The target is calpastatin from Prevotellaceae, and the binder is an antibody Fv made of a VH and a VL chain.

Target sequence: MNENEYNLQRFVDAQETEYATALSEIRSGGKRSHWIWYIFPQQKGLGHSYNSEYYGLDGTGEARAYLAHPLLGARLREISAALLKHKGRTTIRRLMGSQIDVLKLRTCMQLFDSISPGDIFAEVLDAFFNAKEE

Starting design: VH: EVQLVESGGGLVQPGGSLRLSCAASGFSVSRVIIHWVRQAPGKGLEWVARILAAQSSTRYADSVKGRFTISADTSKNTAYLQMNSLRAEDTAVYYCAKNNERTDSEAFLVWGQGTLVTVSS VL: DIQMTQSPSSLSASVGDRVTITCRASQDISNVFGEALAWYQQKPGKAPKLLIYWASTLQSGVPSRFSGSGSGTDFTLTISSLQPEDFATYYCQQTRSLPFTFGQGTKVEIK

Co-folded model of the target and the binder:
């Protein structure tokens, strides 16, 4: 198991208090608190803030380990499915609450689509990022 | 109240050493990145170093690499800048600074008041 | 390293004037999240104060007469109606990559 090569526990710990809130906010139409980095993880190197560095994934190797993790992978798919239930009913801008969080979601979905093509991540990209602007 | 307070500046001879402190209050240094920025008298701002204490990750400007060491003591909620082999061009007011951890901007929201380091014979 | 060049180095203006300061990066400082540029105000003897981040986002508590614009390599700070308390030196900063670098500053003097 490659989970011990990466500190995936940092995500498990952050999500213990934040995942239910994040899922509930997405399901209810997108009012949010501060959780994007540990719910929709980013590849390391895209920013230089604490959250960008500490919760940044170490390349595609850690992204694969994250997705293979029985809790983290299941949650990523679950909250992605919750986003898709809004397809055609609202914009991703309204769901995410800010343009920066829209872009973070996009980069997260692109990363996981790159390591798991034909998965739910491609569906999120098609539903919200290939549609015309609103 | 979120604050950063620098201390430890003073007059030192070339080749000497000095340790600056950046005491934090209202947040934990283990939850942020602390930066040091300096400003020579009458001059602009120069980034010097930063520490991500949670991962023991440090970065330095080329002008200070090998001479300065940034560190943190989380039990004292304080970051440090150990300055060795000091040169006249290191004379400056030294600020510690941090971003707003609630945003993704790396811009420096919180600054200390600064501490003056003078390197002179 | 990314070099930041400000223009002008200094200016004098009257209260109520529109003031424009420009900042040029030696290379594109955008990333996937936006423009990695900040503006600071510094008064004598004080630490810099953040005015604008992501090139155009006004920091909370900063008066709305301050605005920022630009993309890529060319950025502008505008003060729409200069006030007496705006006498200061202004710095741009790129945060695209370490080392973070600052412009040399623009001193604004009130006539």

The site on the target includes a loop carrying Leu46, His48 and Ser49, along with helical residues such as Trp37, Tyr50 to Tyr54, Ile100, Leu103, Lys104 and Thr107. Numbering runs sequentially along each chain, without an antibody scheme. Binder residues are marked VH or VL, and unmarked residues belong to the target. Every structure and effect described here comes from a computational prediction, and none is measured. Each design is made from, and compared with, the best so far, called the incumbent.

## Design 1: VH D104G

Problem: VH Asp104, in CDR-H3, hydrogen-bonds to Trp37, rests against it and forms a salt bridge with Lys104. Is the antibody predicted to bind better with VH D104G?

Solution: No, about the same, so the starting design remains the incumbent. Glycine only grazes Ile100 and Lys104, while VH Glu101 gains hydrogen bonds to Ser49 and the Tyr50 backbone and leans on Tyr50. These gains may offset the loss of the aspartate.

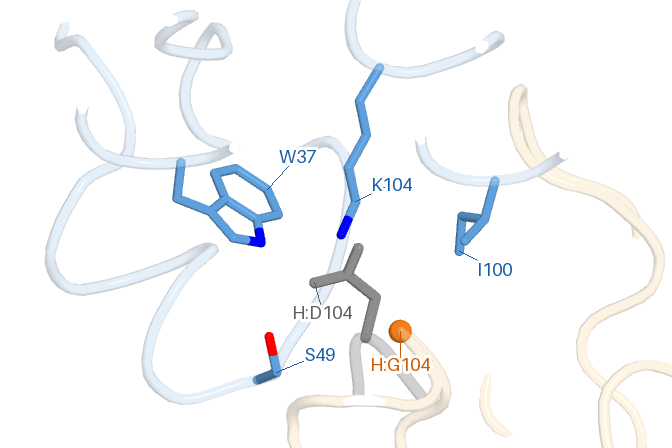
VH D104G is shown with the old side chain in gray, the new residue in orange, and target Trp37, Ser49, Ile100 and Lys104 in blue. In every panel, a dashed line is a polar contact in that particular model; some don't hold up in repeat predictions, and the text doesn't count them.

## Design 2: VH R31K + VH R102E

Problem: VH Arg31 in CDR-H1 brushes Tyr50, and VH Arg102 in CDR-H3 lies against His34. Can you make VH R31K + VH R102E without losing predicted binding?

Solution: Yes, binding is expected to improve, and this becomes the incumbent. VH Lys31 still brushes Tyr50, VH Glu102 hardly reaches His34 and Trp37, and VH Asp104 gains a hydrogen bond to Ser49. The charge reversal may help CDR-H3 settle, but neither mutation is tested alone.

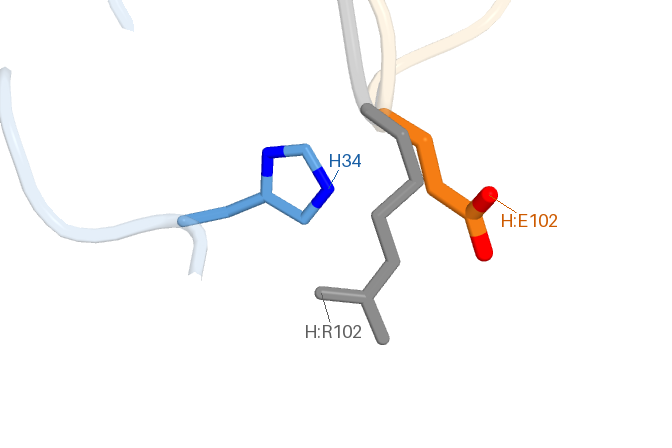
VH R102E is shown with target His34.

## Design 3: VH K31T + VH I33R

Problem: In CDR-H1, VH Lys31 skims Tyr50, while VH Ile33 sits against Ser49, Tyr50 and Glu53. Does VH K31T + VH I33R favor or disfavor binding?

Solution: It strongly disfavors predicted binding and is dropped. The complex cannot be modelled reliably, so the new contacts are unknown. A long, charged arginine may fit poorly where a compact hydrophobic side chain meets Tyr50, though the threonine could contribute.

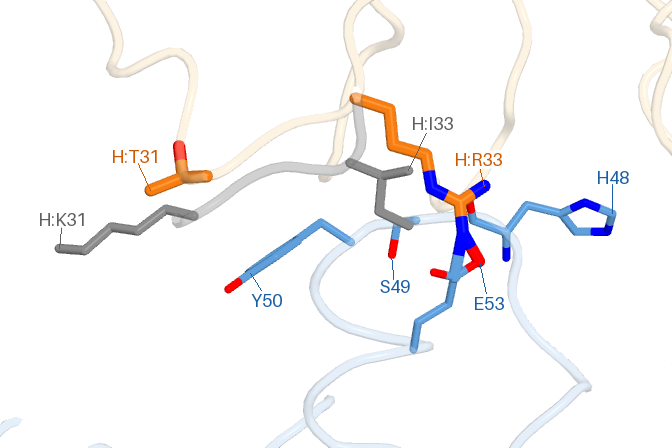
VH K31T + VH I33R is shown with target His48, Ser49, Tyr50 and Glu53.

## Design 4: VH K31R + VL F100H

Problem: VH Lys31 lies at the edge of Tyr50, and VL Phe100 in CDR-L3 rests on His48. Does the antibody bind better with VH K31R + VL F100H?

Solution: No, predicted binding is about the same, and the incumbent stays. The restored arginine grazes Tyr50, and VL His100 makes no lasting contact. The backbone hydrogen bond from VL Arg96 to His48 disappears, VH Ile33 leaves Glu53, and VH Asp104 trades its bond to Ser49 for one to Asn51. The lost contacts appear dispensable in this setting.

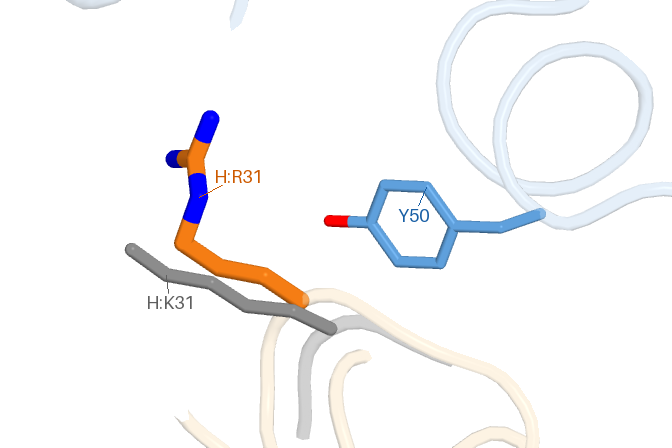
VH K31R is shown with target Tyr50.

## Design 5: VH E101Y + VL F33V

Problem: VH Glu101 in CDR-H3 lightly touches Trp37, Tyr50 and Asn51. VL Phe33 in CDR-L1 nestles among Leu46, Ile100, Leu103 and Lys104. Can you make VH E101Y + VL F33V without losing binding?

Solution: No, binding is predicted to drop, and the pair is discarded. VH Tyr101 meets Tyr50, but VL Val33 keeps only Ile100, and VH Asp104 loses its salt bridge while gaining contacts with Ser49 and Asn51. Valine is probably too small to cover the hydrophobic patch, although the tyrosine may also disturb CDR-H3.

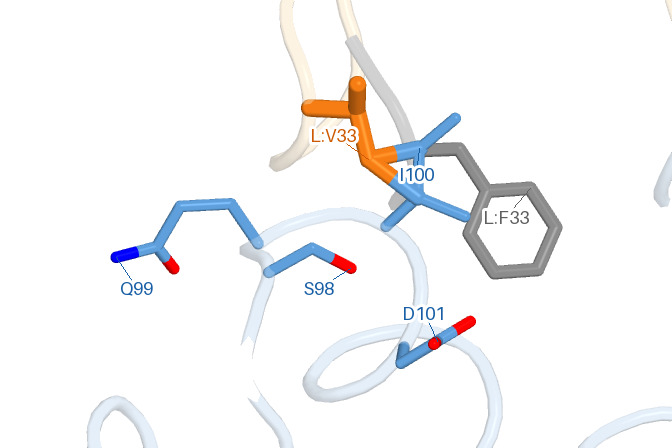
VL F33V is shown with target Ser98, Gln99, Ile100 and Asp101, with the old binder laid onto the new pose.

## Design 6: VH N99E + VL L37F

Problem: VH Asn99 in CDR-H3 just reaches Ser49, and VL Leu37 in CDR-L1 has no stable target contact. Does VH N99E + VL L37F favor or disfavor binding?

Solution: It favors predicted binding, and both mutations join the incumbent. VH Glu99 presses against Ser49 and Tyr50 and hydrogen-bonds to the Tyr50 backbone, while VH Asp104 switches a bond from Ser49 to Asn51. Glutamate's longer reach plausibly brings an acceptor to the backbone amide. VL Phe37 stays off the target, but an indirect contribution remains possible.

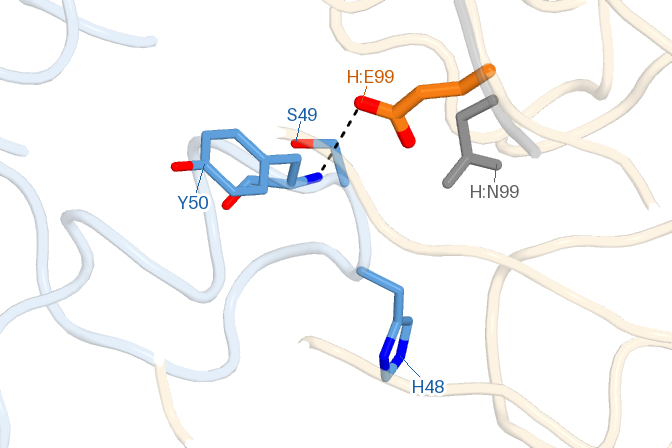
VH N99E is shown with target His48, Ser49 and Tyr50.

## Design 7: VH L52Y + VH D104T

Problem: VH Leu52 in CDR-H2 lies against Tyr50 and Glu53. VH Asp104 hydrogen-bonds to Trp37 and Asn51 and pairs with Lys104. Does the antibody bind better with VH L52Y + VH D104T?

Solution: No, the prediction is far worse, and the incumbent stands. No dependable arrangement of the complex emerges. Tyrosine may crowd Tyr50, and branched threonine may distort CDR-H3. Since glycine is tolerated at VH 104 in Design 1, lost charge alone is a doubtful explanation.

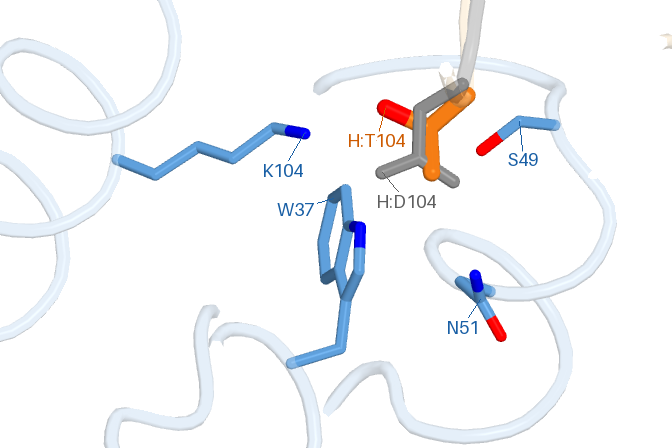
VH D104T is shown with target Trp37, Ser49, Asn51 and Lys104, with the variant laid onto the earlier design's pose.

## Design 8: VH R50K + VH E106N

Problem: VH Arg50 in CDR-H2 forms a salt bridge with Glu53. VH Glu106 in CDR-H3 lies along His48 and Ser49 and hydrogen-bonds to the His48 backbone. Can you make VH R50K + VH E106N and keep binding?

Solution: No, predicted binding falls sharply, and neither is kept. VH Lys50 retains the salt bridge and VH Asn106 the backbone bond, but the asparagine no longer lies against Ser49. VH Glu99 also loses its Ser49 contact and its bond to Tyr50. A looser hold on this segment may outweigh gains elsewhere, such as a bond from VH Glu102 to His34.

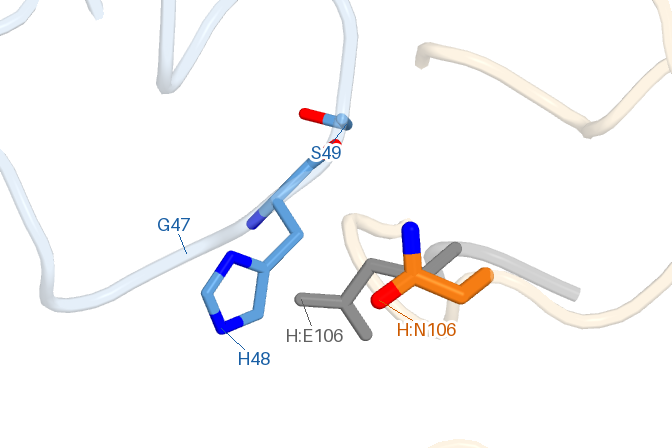
VH E106N is shown with target Gly47, His48 and Ser49.

## Design 9: VL S97G + VL F100I

Problem: In CDR-L3, VL Ser97 grazes His48 and VL Phe100 rests on it. Does VL S97G + VL F100I favor or disfavor binding?

Solution: It disfavors modelled binding and is set aside. Neither new residue holds a target contact, although VL Phe33 gains one with Ile100. Design 4 loses the same ring contact with His48 at no net cost, so the contacts do not fully explain this result. Glycine's flexibility or isoleucine's branching may unsettle the loop.

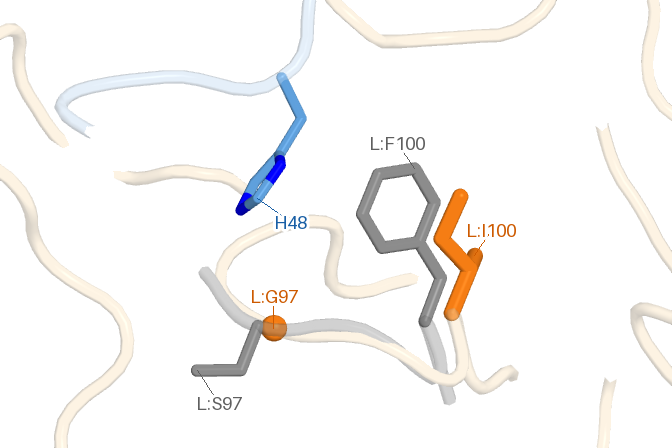
VL S97G + VL F100I is shown with target His48.

## Design 10: VL G34L

Problem: VL Gly34 in CDR-L1 makes no consistent contact with the target. Does the antibody bind better with VL G34L?

Solution: No, computed binding is about the same, and the incumbent is unchanged. Leucine reaches Ile100, VL Phe33 adds Thr107, and VH Asp104 gains bonds to Ser49 and the Asn51 backbone. However, VH Glu99 loses its Ser49 contact and Tyr50 bond, and VH Glu101 lifts off Tyr50. Gains and losses may cancel.

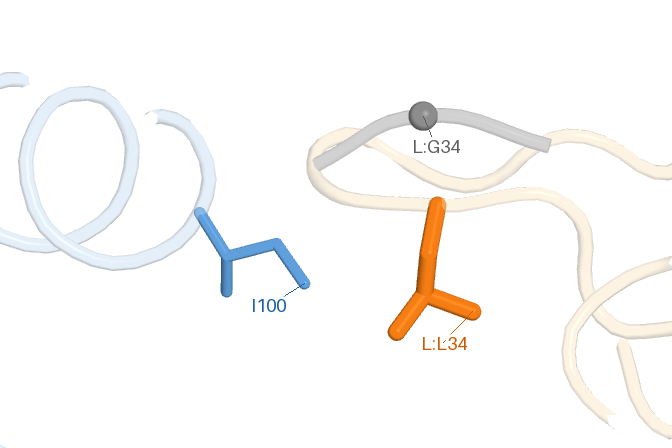
VL G34L is shown with target Ile100.

## Design 11: VL G34Y

Problem: VL Gly34 again offers no side chain to the target. Can you make VL G34Y without losing binding?

Solution: Yes, binding is predicted to improve, and this becomes the incumbent. Tyrosine lies against Ile100, and VL Phe33 and VH Asp104 make the same gains as with leucine. VH Glu101 loses contacts with Tyr50 and Asn51, but VH Glu99 keeps its hold. The flat ring may cover Ile100 without disturbing the grip on the Tyr50 backbone.

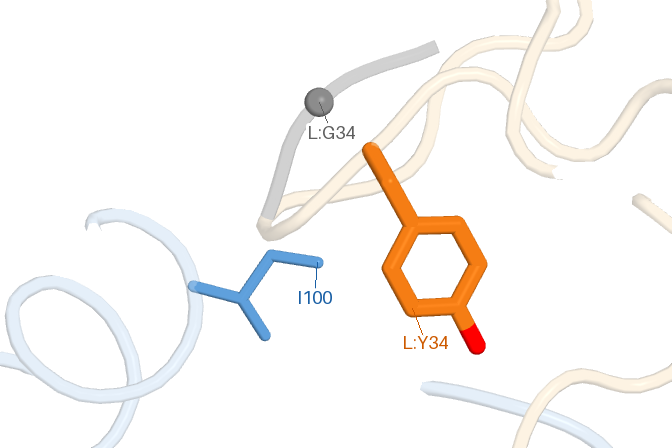
VL G34Y is shown with target Ile100.

## Design 12: VH E106R + VL S97T

Problem: VH Glu106 contacts His48 and Ser49 and bonds to the His48 backbone, while VL Ser97 only skims His48. Does VH E106R + VL S97T favor or disfavor binding?

Solution: It strongly disfavors predicted binding, so the incumbent stays. The antibody's placement is too uncertain to assign contacts. Arginine's side chain is bulkier and cannot replace glutamate as a hydrogen-bond acceptor, which is a plausible cause, though the threonine's share is unknown.

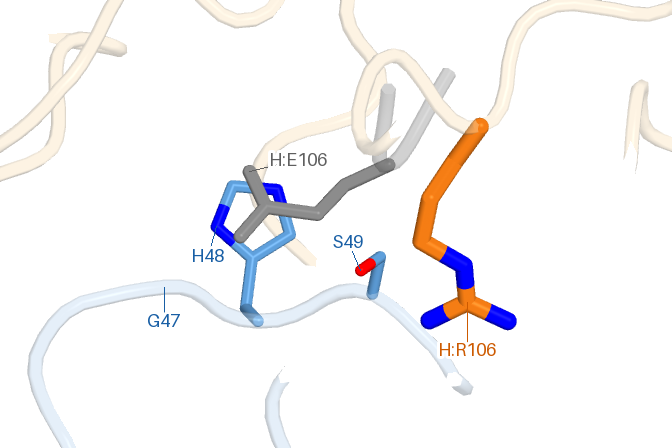
VH E106R is shown with target Gly47, His48 and Ser49.

## Design 13: VH V32I + VL F33S

Problem: VH Val32 in CDR-H1 brushes Tyr50, and VL Phe33 now fits against Gln42, Leu46, Leu103, Lys104 and Thr107. Does the antibody bind better with VH V32I + VL F33S?

Solution: No, predicted binding is far worse, and the pair is dropped. VH Ile32 still brushes Tyr50, while VL Ser33 scarcely reaches Ile100, Leu103 and Lys104. Small, polar serine probably leaves the patch uncovered. This agrees with Design 5, though both designs carry a second mutation.

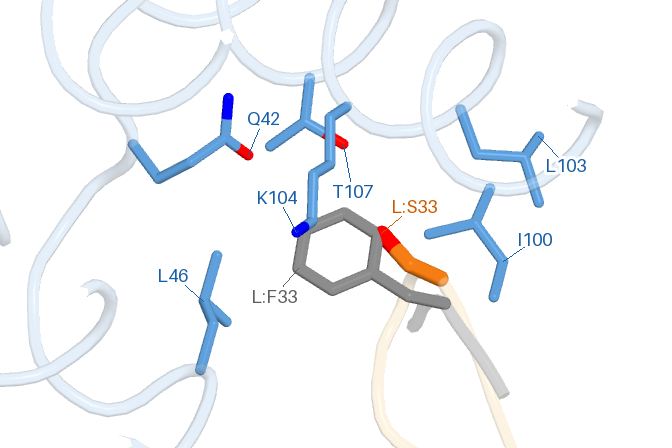
VL F33S is shown with target Gln42, Leu46, Ile100, Leu103, Lys104 and Thr107.

## Design 14: VH K31Y + VL Y34L

Problem: VH Lys31 lightly touches Tyr50, and VL Tyr34 covers Ile100. Can you make VH K31Y + VL Y34L and keep binding?

Solution: No, a large drop is predicted, and neither is kept. VH Tyr31 only grazes Tyr50, VL Leu34 hardly meets Ile100, and VH Glu99 loses its bond to the Tyr50 backbone. That bond also disappears with leucine in Design 10, which suggests a role for VL 34, but VH Tyr31 may add to the loss.

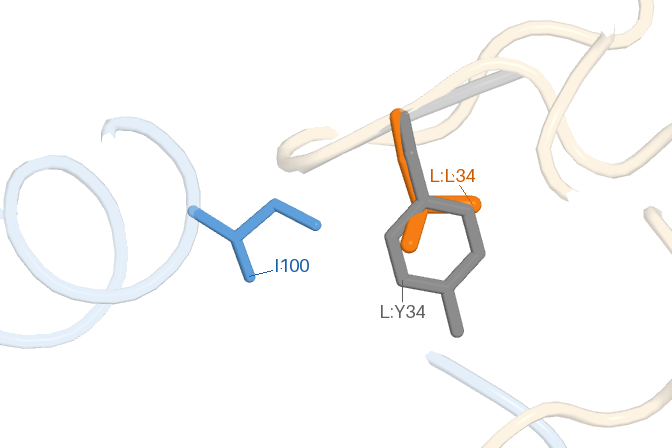
VL Y34L is shown with target Ile100.

## The best design and what the target wants

The best is Design 11, which carries VH R31K + VH N99E + VH R102E + VL G34Y + VL L37F. It is predicted to bind far better than the starting design, and its interface is modelled with confidence.

Final design: VH: EVQLVESGGGLVQPGGSLRLSCAASGFSVSKVIIHWVRQAPGKGLEWVARILAAQSSTRYADSVKGRFTISADTSKNTAYLQMNSLRAEDTAVYYCAKENEETDSEAFLVWGQGTLVTVSS VL: DIQMTQSPSSLSASVGDRVTITCRASQDISNVFYEAFAWYQQKPGKAPKLLIYWASTLQSGVPSRFSGSGSGTDFTLTISSLQPEDFATYYCQQTRSLPFTFGQGTKVEIK

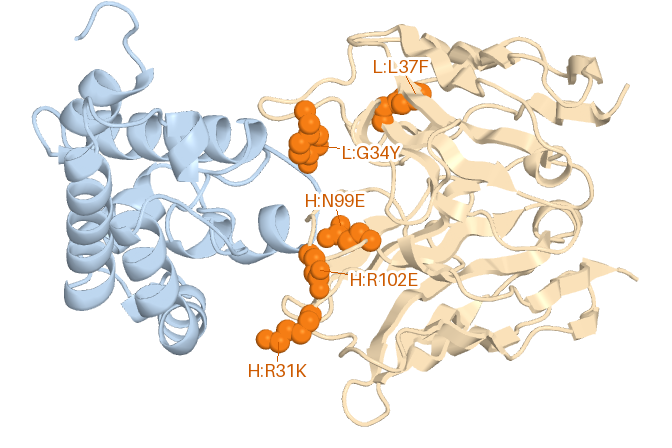
The whole final complex is shown with the target in pale blue, the binder in pale orange, and the side chains that differ from the start as orange spheres.

The predictions favor hydrogen-bond acceptors along the target's His48 to Asn51 segment. VH Glu106 reaches the His48 backbone and VH Glu99 the Tyr50 backbone. VH Asp104 links Trp37, Ser49, Asn51 and Lys104, although glycine can replace it in the starting design.

They also favor aromatic rings on the neighboring hydrophobic surface, with VL Phe33 against Leu46, Leu103 and Lys104, and VL Tyr34 joining VL Trp54 on Ile100. Aliphatic VH Ile33 and VH Leu52 flank Tyr50, VH Ala54 and VH Gln55 meet Tyr54, and VL Arg96 and VL Phe100 contact His48.

The predictions argue against small side chains at VL 33, arginine or asparagine at VH 106, bulkier residues at VH 33 or VH 52, and VL S97G + VL F100I. These warnings all come from paired mutations, so the blame on any single position is an inference. At VL 34, where single mutations allow a direct comparison, they favor tyrosine over leucine or glycine.